Designing a minibinder against the ATP synthase beta chain

An arginine stands on a helix of our target, just beside a hydrophobic patch of leucine and alanine. The target is the ATP synthase beta chain from Pseudomonadota, and facing it is a 75-residue minibinder. Every structure and every verdict on binding here comes from computation, and none from experiment.

The target sequence: MATGKIVEIIGAVVDVEFPQDSVPQVYDALHVDAKENGTLVLEVQQQLGGGVVRGIAMGSSEGLRRGLSVENTGRPIEVPVGTATLGRIMNVLGHPIDECGEIGEQERYAIHRAAPSYEDQSNTTEMLETGVKVIDLICPFAKGGKIGLFGGAGVGKTVNMMELINNIAIQHSGLSVFAGVGERTREGNDFYFEMQEAGVVNVEKPEESKVAMVYGQMNEPPGNRLRVALTGLTIAEKFRDEGRDVLLFIDNIYRYTCGYGSISCLAVCHQR

The starting binder: QHISEKVLEVILELQEEMEEEVEELEEEGDDGEYIIIVLVPVEPIPNGRIVTVKMYLVRIETGEVVREKTTIIRE

Folding the sequences together gives this model.
């Protein structure tokens, strides 16, 4: 792996110099050994020229200094996918934050991926009923032929997002992926416990769960909403590729809790 | 039917705009409840694909579409 050195630090923005023949690509994940603080992940946002790249720290940059060694992984951030993610709460890097142990996953996907080729696409269409009466009456999902997102501005108070997740899981043998902001918040904890009470999350047998959850942190750098969504989408697309119907929720409950949360859902259907 | 990062960025940007419009409705005294519905039809073409992001703000009680946004992305 190529190695560089930190040349500038301004808050979460970290500039790193690499040899000219090994300059990282935009979105490459860089690893910094912050010594007693462990490994910090940077995501390359920009090449500045002269072998220097600008990255954003995916955690605290406290304790970093110029001259620290930086390793280029040569690929984007990769997250666990598949059944091992069910019932788990992960951060944007795919690390568990639910205190239920490590995620035992053999497969990891990059969160930044190229669009599929023409020959790999499918035009299969089936109706997907959501179980939420107003949605089913006015904007039905199409399985396999379209990808639909559902979200609710101002919804978090009265519409039971849990009911939608549960109905998709029960009625269609489908799965859900929730990508929201709420790590270590009351609303995020309440949502997690509500999922457990409804049986959508099974802590003792996570593989029987109907949802995988990705939470962001309150003090994240700019672009956190995109990263949470990319991680959620990556997980959802793997389940779709394995033949499951998947509903992806993209929500920022914490940002709008003082008034309303917003909920977006995406029907990620089996490709035929 | 992979949703690319570029498409997802557009979706998130439109969602933020739609959320701002809901805030305007609330400031005007509207106590309605809304849901954002996004459809992302993808049409393959020989050298790529055409991705359309259609976003609707729907009043839950009536089913009325009160706002609509559409963006077309060629990939």
């Amino acid at each position: 792996m190529a190695t560089g050195k930190i040349v500038e630090i301004i808050g979460a923005v970290v500039d790193v110099e690499f040899p000219q023949d090994s300059v990282p690509q935009v979105y490459d994940a860089l690893h910094v050994d912050a010594k007693e603080n462990g490994t910090l992940v940077l995501e390359v946002q920009q090449q500045l020229g002269g072998g220097v790249v600008r990255g954003i720290a995916m955690g605290s940059s406290e304790g970093l200094r110029r001259g620290l060694s930086v390793e280029n992984t040569g690929r984007p951030i990769e997250v666990p996918v598949g059944t091992a993610t069910l019932g788990r709460i992960m951060n944007v890097l795919g690390h568990p934050i639910d205190e239920c142990g490590e995620i035992g996953e053999q497969e990891r996907y990059a969160i930044h991926r190229a669009a599929p080729s023409y020959e790999d696409q499918s035009n299969t269409t089936e109706m997907l009923e959501t179980g939420v009466k107003v949605i089913d009456l006015i904007c039905p999902f199409a399985k396999g032929g379209k990808i639909g997102l559902f979200g609710g501005a101002g919804v978090g108070k009265t519409v039971n997002m849990m009911e939608l997740i549960n109905n998709i899981a029960i009625q269609h043998s489908g799965l859900s992926v929730f990508a929201g902001v709420g790590e270590r918040t009351r609303e995020g904890n309440d949502f997690y416990f509500e999922m457990q009470e409804a049986g959508v999350v099974n802590v003792e047998k996570p593989e029987e769960s109907k949802v995988a959850m990705v939470y962001g942190q309150m003090n994240e750098p700019p672009g956190n909403r995109l990263r949470v969504a990319l991680t959620g989408l990556t997980i959802a697309e793997k389940f779709r590729d394995e033949g499951r119907d998947v509903l992806l929720f993209i929500d920022n409950i914490y940002r709008y809790t003082c008034g309303y949360g917003s909920i977006s859902c995406l029907a990620v259907c089996h490709q035929r | 039917q992979h949703i690319s990062e570029k498409v997802l960025e557009v979706i998130l940007e439109l969602q933020e705009e739609m959320e701002e419009e809901v805030e305007e409705l609330e400031e005007e005294g509207d106590d309605g409840e809304y849901i954002i519905i996004v459809l992302v039809p993808v049409e393959p073409i020989p050298n790529g694909r055409i991705v359309t992001v259609k976003m609707y703000l729907v009043r839950i009680e009536t089913g009325e579409v009160v706002r609509e946004k559409t963006t077309i992305i060629r990939e």

That arginine is the target's R225. At the start, the binder's first helix lies against R225, L226, A229 and L230, its N-terminus reaches E237 and R240, and its first strand runs alongside target residues L149 to G151. Each variant is made from the best design so far, the parent, and compared with it. Mutations always refer to the binder.

Variant 1. We begin with E23N and I37V. E23, on the helix, has no lasting contact with the target, while I37, on the first strand, rests against the target's C139 and F150. In the modelled complex, the variant binds about as favorably as the parent. N23 also stays clear of the target, and V37 keeps C139 while trading F150 for F141. A smaller branched side chain seems tolerable here, but the parent stays.

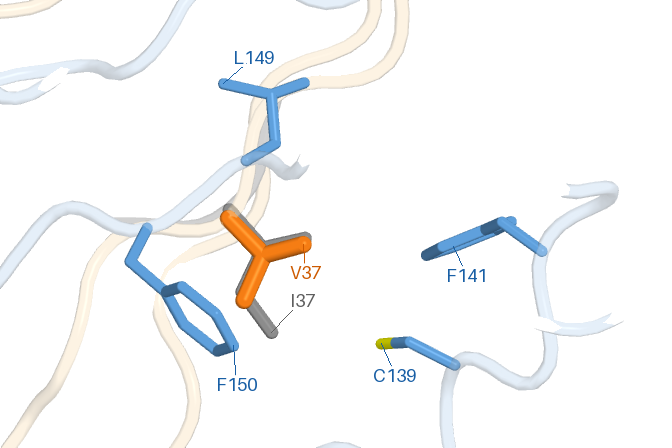
I37V near target residues C139, F141, L149 and F150, with the old side chain in gray, the new one in orange and the target's residues in blue. The close-ups each come from a single predicted structure, whose polar contacts are dashed; the discussion ignores those that don't recur across predictions.

Variant 2. Next come L8M and E9L, both on the helix. L8 sits against the target's L226, A229 and L230, and E9 against L226. The prediction is an improvement on the parent, so both carry forward. M8 keeps the old contacts and extends to L233 and I250, while L9 still touches L226. Plausibly, flexible methionine fills more of the patch, and leucine is a better neighbor for L226 than a charged side chain, though we cannot divide the credit.

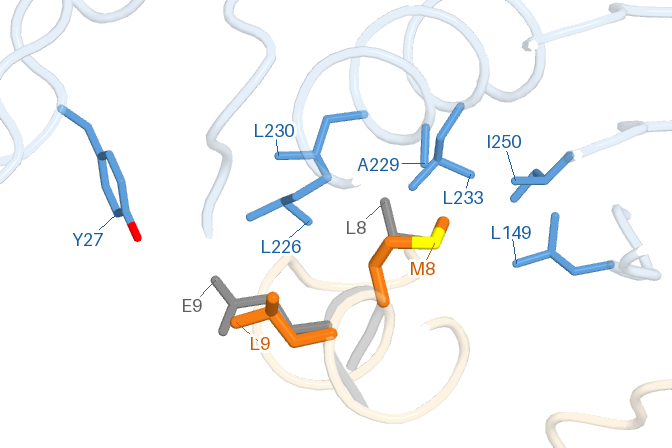
L8M and E9L with target residues including L226, A229, L230, L233 and I250.

Variant 3. Now we take Q1G and E33Q, both in loops. Q1 touches the target's Q271 and makes a backbone hydrogen bond to R240; E33 lies against G156 and bonds to the backbone of K157. The model expects binding to rise, and this becomes the parent. G1 keeps the R240 bond, which needs no side chain, and Q33 touches V155. The binder also shifts, bringing its V38 against the target's L266. The gain may owe more to this repositioning than to either side chain.

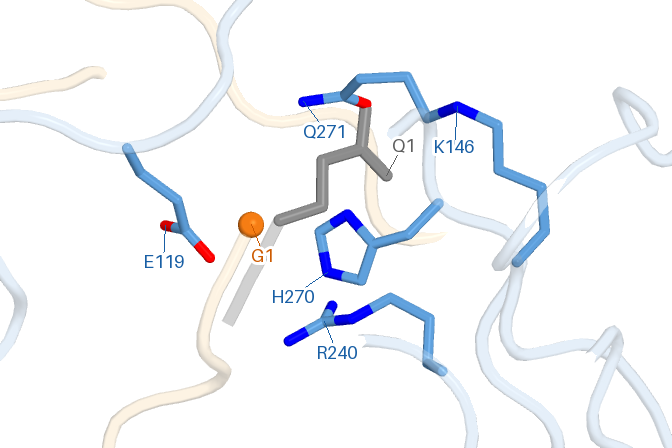
Q1G with target residues E119, K146, R240, H270 and Q271.

Variant 4. Here the mutations are E5A and V42I. E5, at the start of the helix, hydrogen-bonds to the target's Y27 and H112 and touches L226; V42, on the second strand, only grazes Q271. By prediction this is probably a better binder, and we keep both. A5 gives up those bonds and rests on L230, while I42 touches T124 and makes a backbone hydrogen bond to it. Burying glutamate beside leucines may have cost more than its bonds repaid, or the benefit may lie with I42.

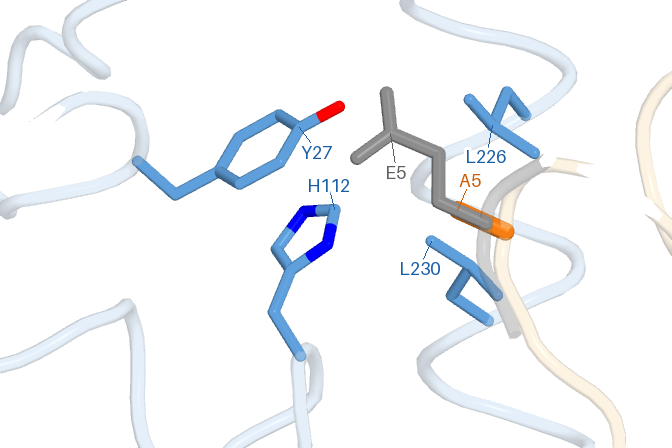
E5A with target residues Y27, H112, L226 and L230.

Variant 5. Consider L12Y with P44F. L12 nestles against the target's R225, L226 and A229, and P44 against Y118 and Q121. The variant loses a great deal of predicted affinity, and the parent stands. The model cannot place this binder reliably, so there are no new contacts to read. Tyrosine may fit poorly in a space suited to leucine, and replacing proline could disturb the second strand.

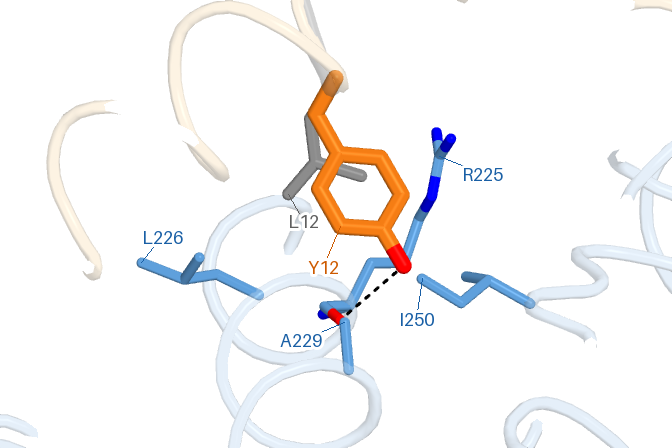
L12Y with target residues R225, L226, A229 and I250.

Variant 6. This one pairs Y34D with E61D. Y34, on the first strand, brushes the target's S262 and I263, and E61, in a loop, lies against L149. Computed affinity falls far below the parent's, so neither is kept. The binder shifts: D34 just reaches K157, D61 has no steady partner, and V38 leaves the target's L266. Aspartate is a poor strand former, so it may unsettle the strand that meets the target.

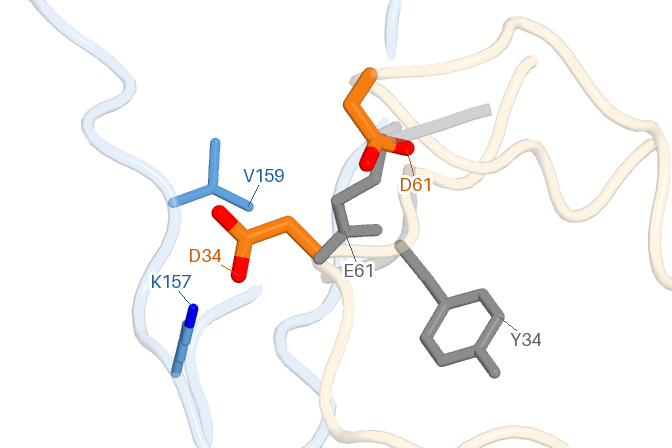
Y34D and E61D with target residues K157 and V159, the old binder laid onto the new pose.

Variant 7. We turn to H2F and I36V. H2 hydrogen-bonds to the target's R113 and E237 and touches P116. I36 pairs backbone to backbone with I263 and C265, as strands do in a sheet, and touches S264. In the modelled complex, the variant binds less favorably than the parent and is dropped. F2 finds P116, Q121, R240 and H270 and has a backbone bond to E237, but its ring cannot make histidine's hydrogen bonds. The binder moves, and V36 loses the strand pairing. Either loss could explain the result.

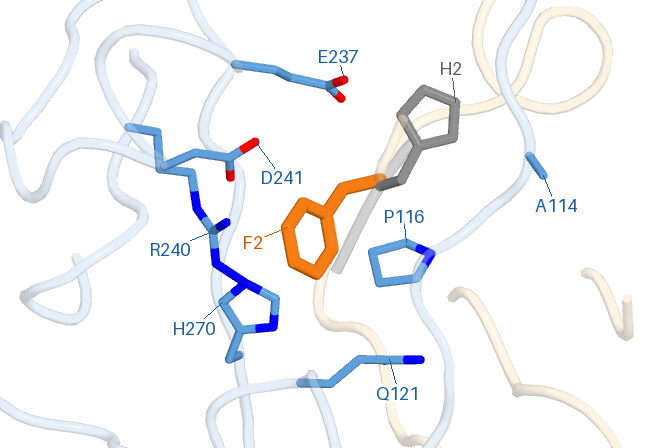
H2F with target residues including P116, Q121, E237, R240 and H270.

Variant 8. Take M8D and V38F. M8 fills the target's hydrophobic patch from L226 to L233 and I250, while V38 pairs with the backbone of C265 and touches L266. The prediction is a severe regression, and the parent remains. No trustworthy arrangement of the complex emerges. Aspartate would bury a charge among hydrophobic residues, and phenylalanine could crowd the paired strands; either might be enough.

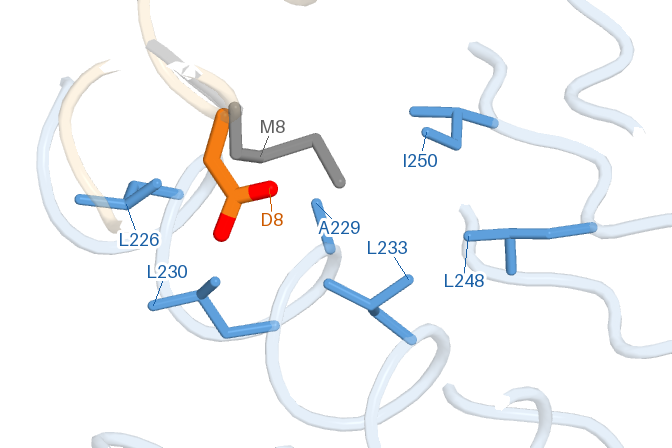
M8D with target residues including L226, A229, L230, L233 and I250, the variant laid onto the parent's pose.

Variant 9. Next are E43I and E61Q. E43, on the second strand, skims the target's T124, and E61 lies against L149. The model expects binding to fall, so we set both aside. Neither new residue holds a contact, and the binder shifts, its L39 meeting the target's C139 and its V58 meeting V134. These small changes do not clearly explain the decline.

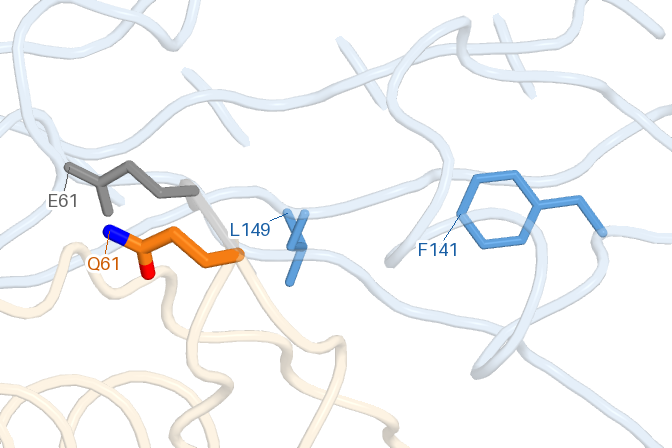
E61Q with target residues F141 and L149.

Variant 10. Now we have L12E and E61V. L12 rests against the target's R225, L226 and A229, and E61 against L149. By prediction this is probably a much worse binder, and it goes no further. The model finds no dependable placement. Glutamate might in principle pair with R225, but it would also face L226 and A229. Both replacements of L12 so far suggest a need for a medium-sized hydrophobic residue, although each comes with a second mutation.

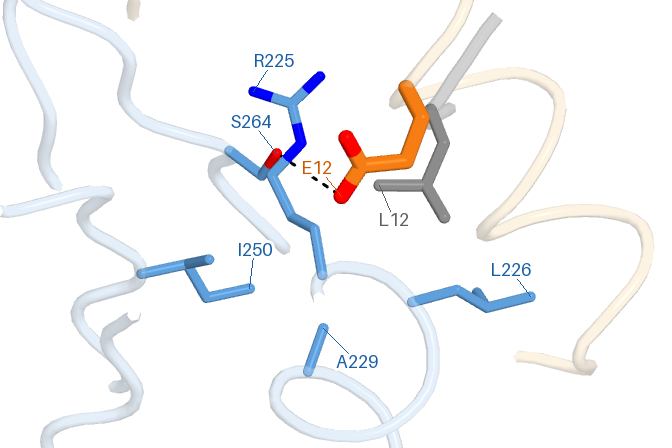
L12E with target residues R225, L226, A229, I250 and S264.

Variant 11. Here we make E19N and V38T. E19, on the helix, forms a salt bridge with the target's R255; V38 pairs with the backbone of C265 and touches L266. The variant gains predicted affinity and becomes the parent. N19 hydrogen-bonds to S262, while T38 keeps the old contacts and extends the backbone pairing to A267. Threonine has roughly valine's shape and suits a strand, which phenylalanine's bulk may not in this spot. The longer pairing and new bond together may outweigh the lost salt bridge.

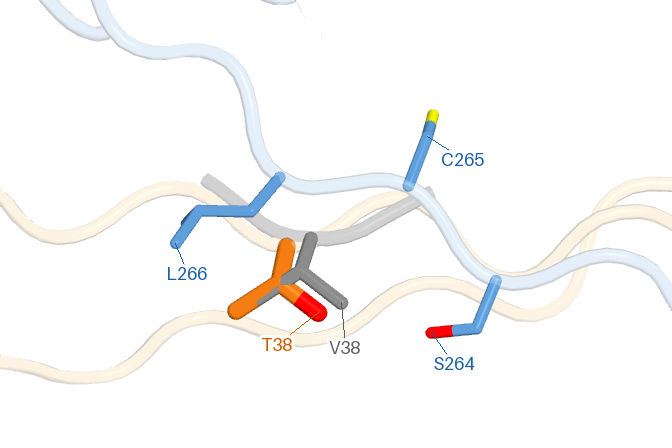
V38T with target residues S264, C265 and L266.

Variant 12. The mutations are A5T and E26N, both on the helix. A5 touches the target's L230, and E26 bonds to the backbone of G261. Computed affinity rises relative to the parent, and both carry forward. N26 only brushes Y260 and G261, but T5 rests against Y27 and H112 and hydrogen-bonds to H112 and the backbone of R113. Nearby, the binder's H2 gives up E237 for the backbone of A114, and G1 and S4 gain contacts. Threonine plausibly anchors this end, offering polar bonds without glutamate's length or charge.

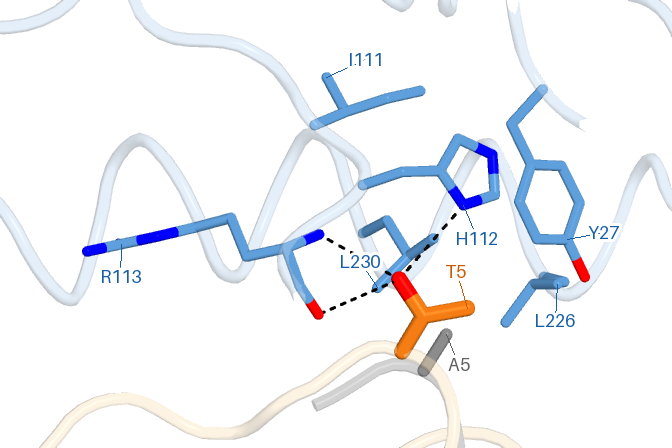
A5T with target residues including Y27, H112, R113 and L230.

Variant 13. Consider I37L and V40E. I37 now sits against the target's V134, I135 and I138, and V40, in a loop, grazes M127 and L266. In the modelled complex, the variant binds far less favorably, so the parent stays. The binder shifts: L37 touches C139 and F150 instead, E40 scarcely reaches I147, and Q33 loses the target's T158 and V159. Unlike isoleucine and the valine tolerated earlier, leucine does not branch next to the backbone, which may matter in this strand. A charge near M127 and L266 is just as plausible a cause.

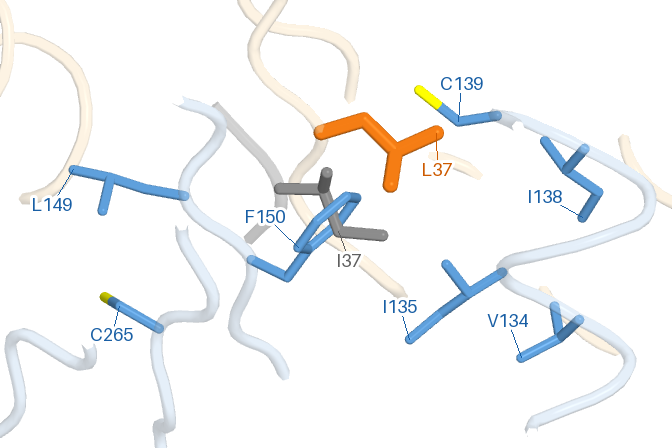
I37L with target residues including V134, I135, I138, C139 and F150.

Variant 14. We move to T5Q and Y34V. T5 touches the target's Y27 and bonds to H112 and R113, while Y34 pairs with the backbone of G261 and I263. The prediction is a steep regression, and we keep neither. Q5 touches Y27, H112 and L230 but loses the hydrogen bonds. V34 loses its pairing, and T38 lets go of the target's A267. Glutamine may be too long for position 5. Valine normally favors strands, so the losses with both aspartate and valine hint that tyrosine's ring supports this one.

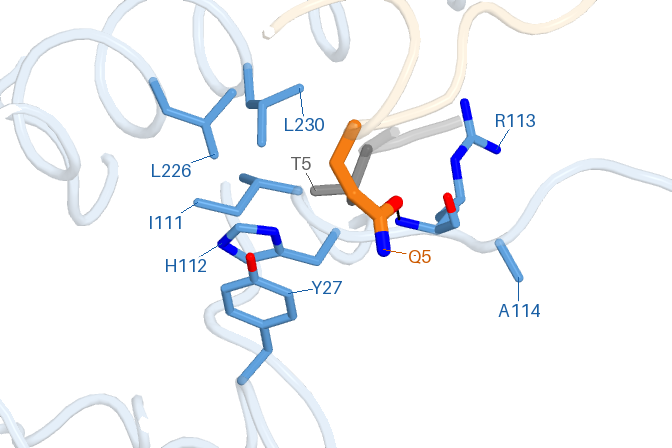
T5Q with target residues including Y27, H112, R113 and L230.

Variant 15. This variant combines I3W and G63V, both in loops. I3 lies against the target's L233 and L266 and makes a backbone bond to E237; G63 lightly touches C139 and A142. The model expects binding to fall sharply, and the parent stands. W3 keeps its contacts and adds V268, and V63 settles against C139 and A142. Elsewhere, however, the binder's P44 and R49 lose the target's E119, including a salt bridge, and I60 loses L164. The added bulk may pry other parts of the interface apart.

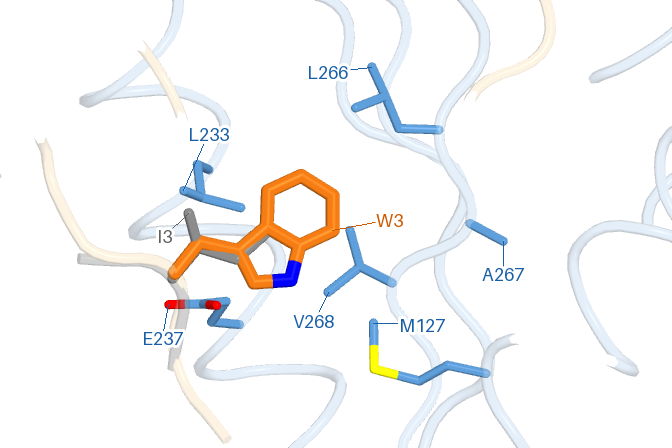
I3W with target residues including L233, E237, L266 and V268.

The best design overall is variant 12, which carries Q1G, E5T, L8M, E9L, E19N, E26N, E33Q, V38T and V42I. It is predicted to bind far better than the start, with a confidently modelled interface.

Its sequence: GHISTKVMLVILELQEEMNEEVEELNEEGDDGQYIIITLVPIEPIPNGRIVTVKMYLVRIETGEVVREKTTIIRE

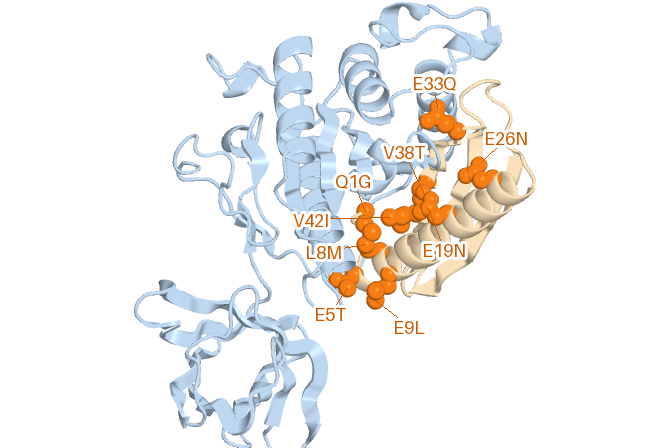
The whole final complex, with the target in pale blue, the binder in pale orange and the side chains that differ from the start as orange spheres.

So what does this target want? Because the mutations come in pairs, each preference is an inference. The predictions favor a helix that presents hydrophobic side chains, the binder's M8, L9 and L12, to the target's patch of L226, A229, L230, L233 and I250. Beside them, the neutral polar Q15 and N19 bond to the target's R225, R255, S262 and S264. At the N-terminus, they favor histidine at 2, isoleucine at 3 and a short, uncharged residue at 5, best of all threonine, next to the target's H112 and R113.

They also favor a binder strand, Y34 to T38, paired backbone to backbone with the target's G261 to A267. It does best with tyrosine at 34, isoleucine at 36 and 37, and compact threonine at 38, with I37 facing the target's V134, I135 and I138. The predictions argue against charges at binder positions 8, 12 and 40, against new aromatic rings at 2, 3, 12, 38 and 44, and, for less clear reasons, against replacing E61. Above all, they favor changes that leave the helix seated and the strands paired.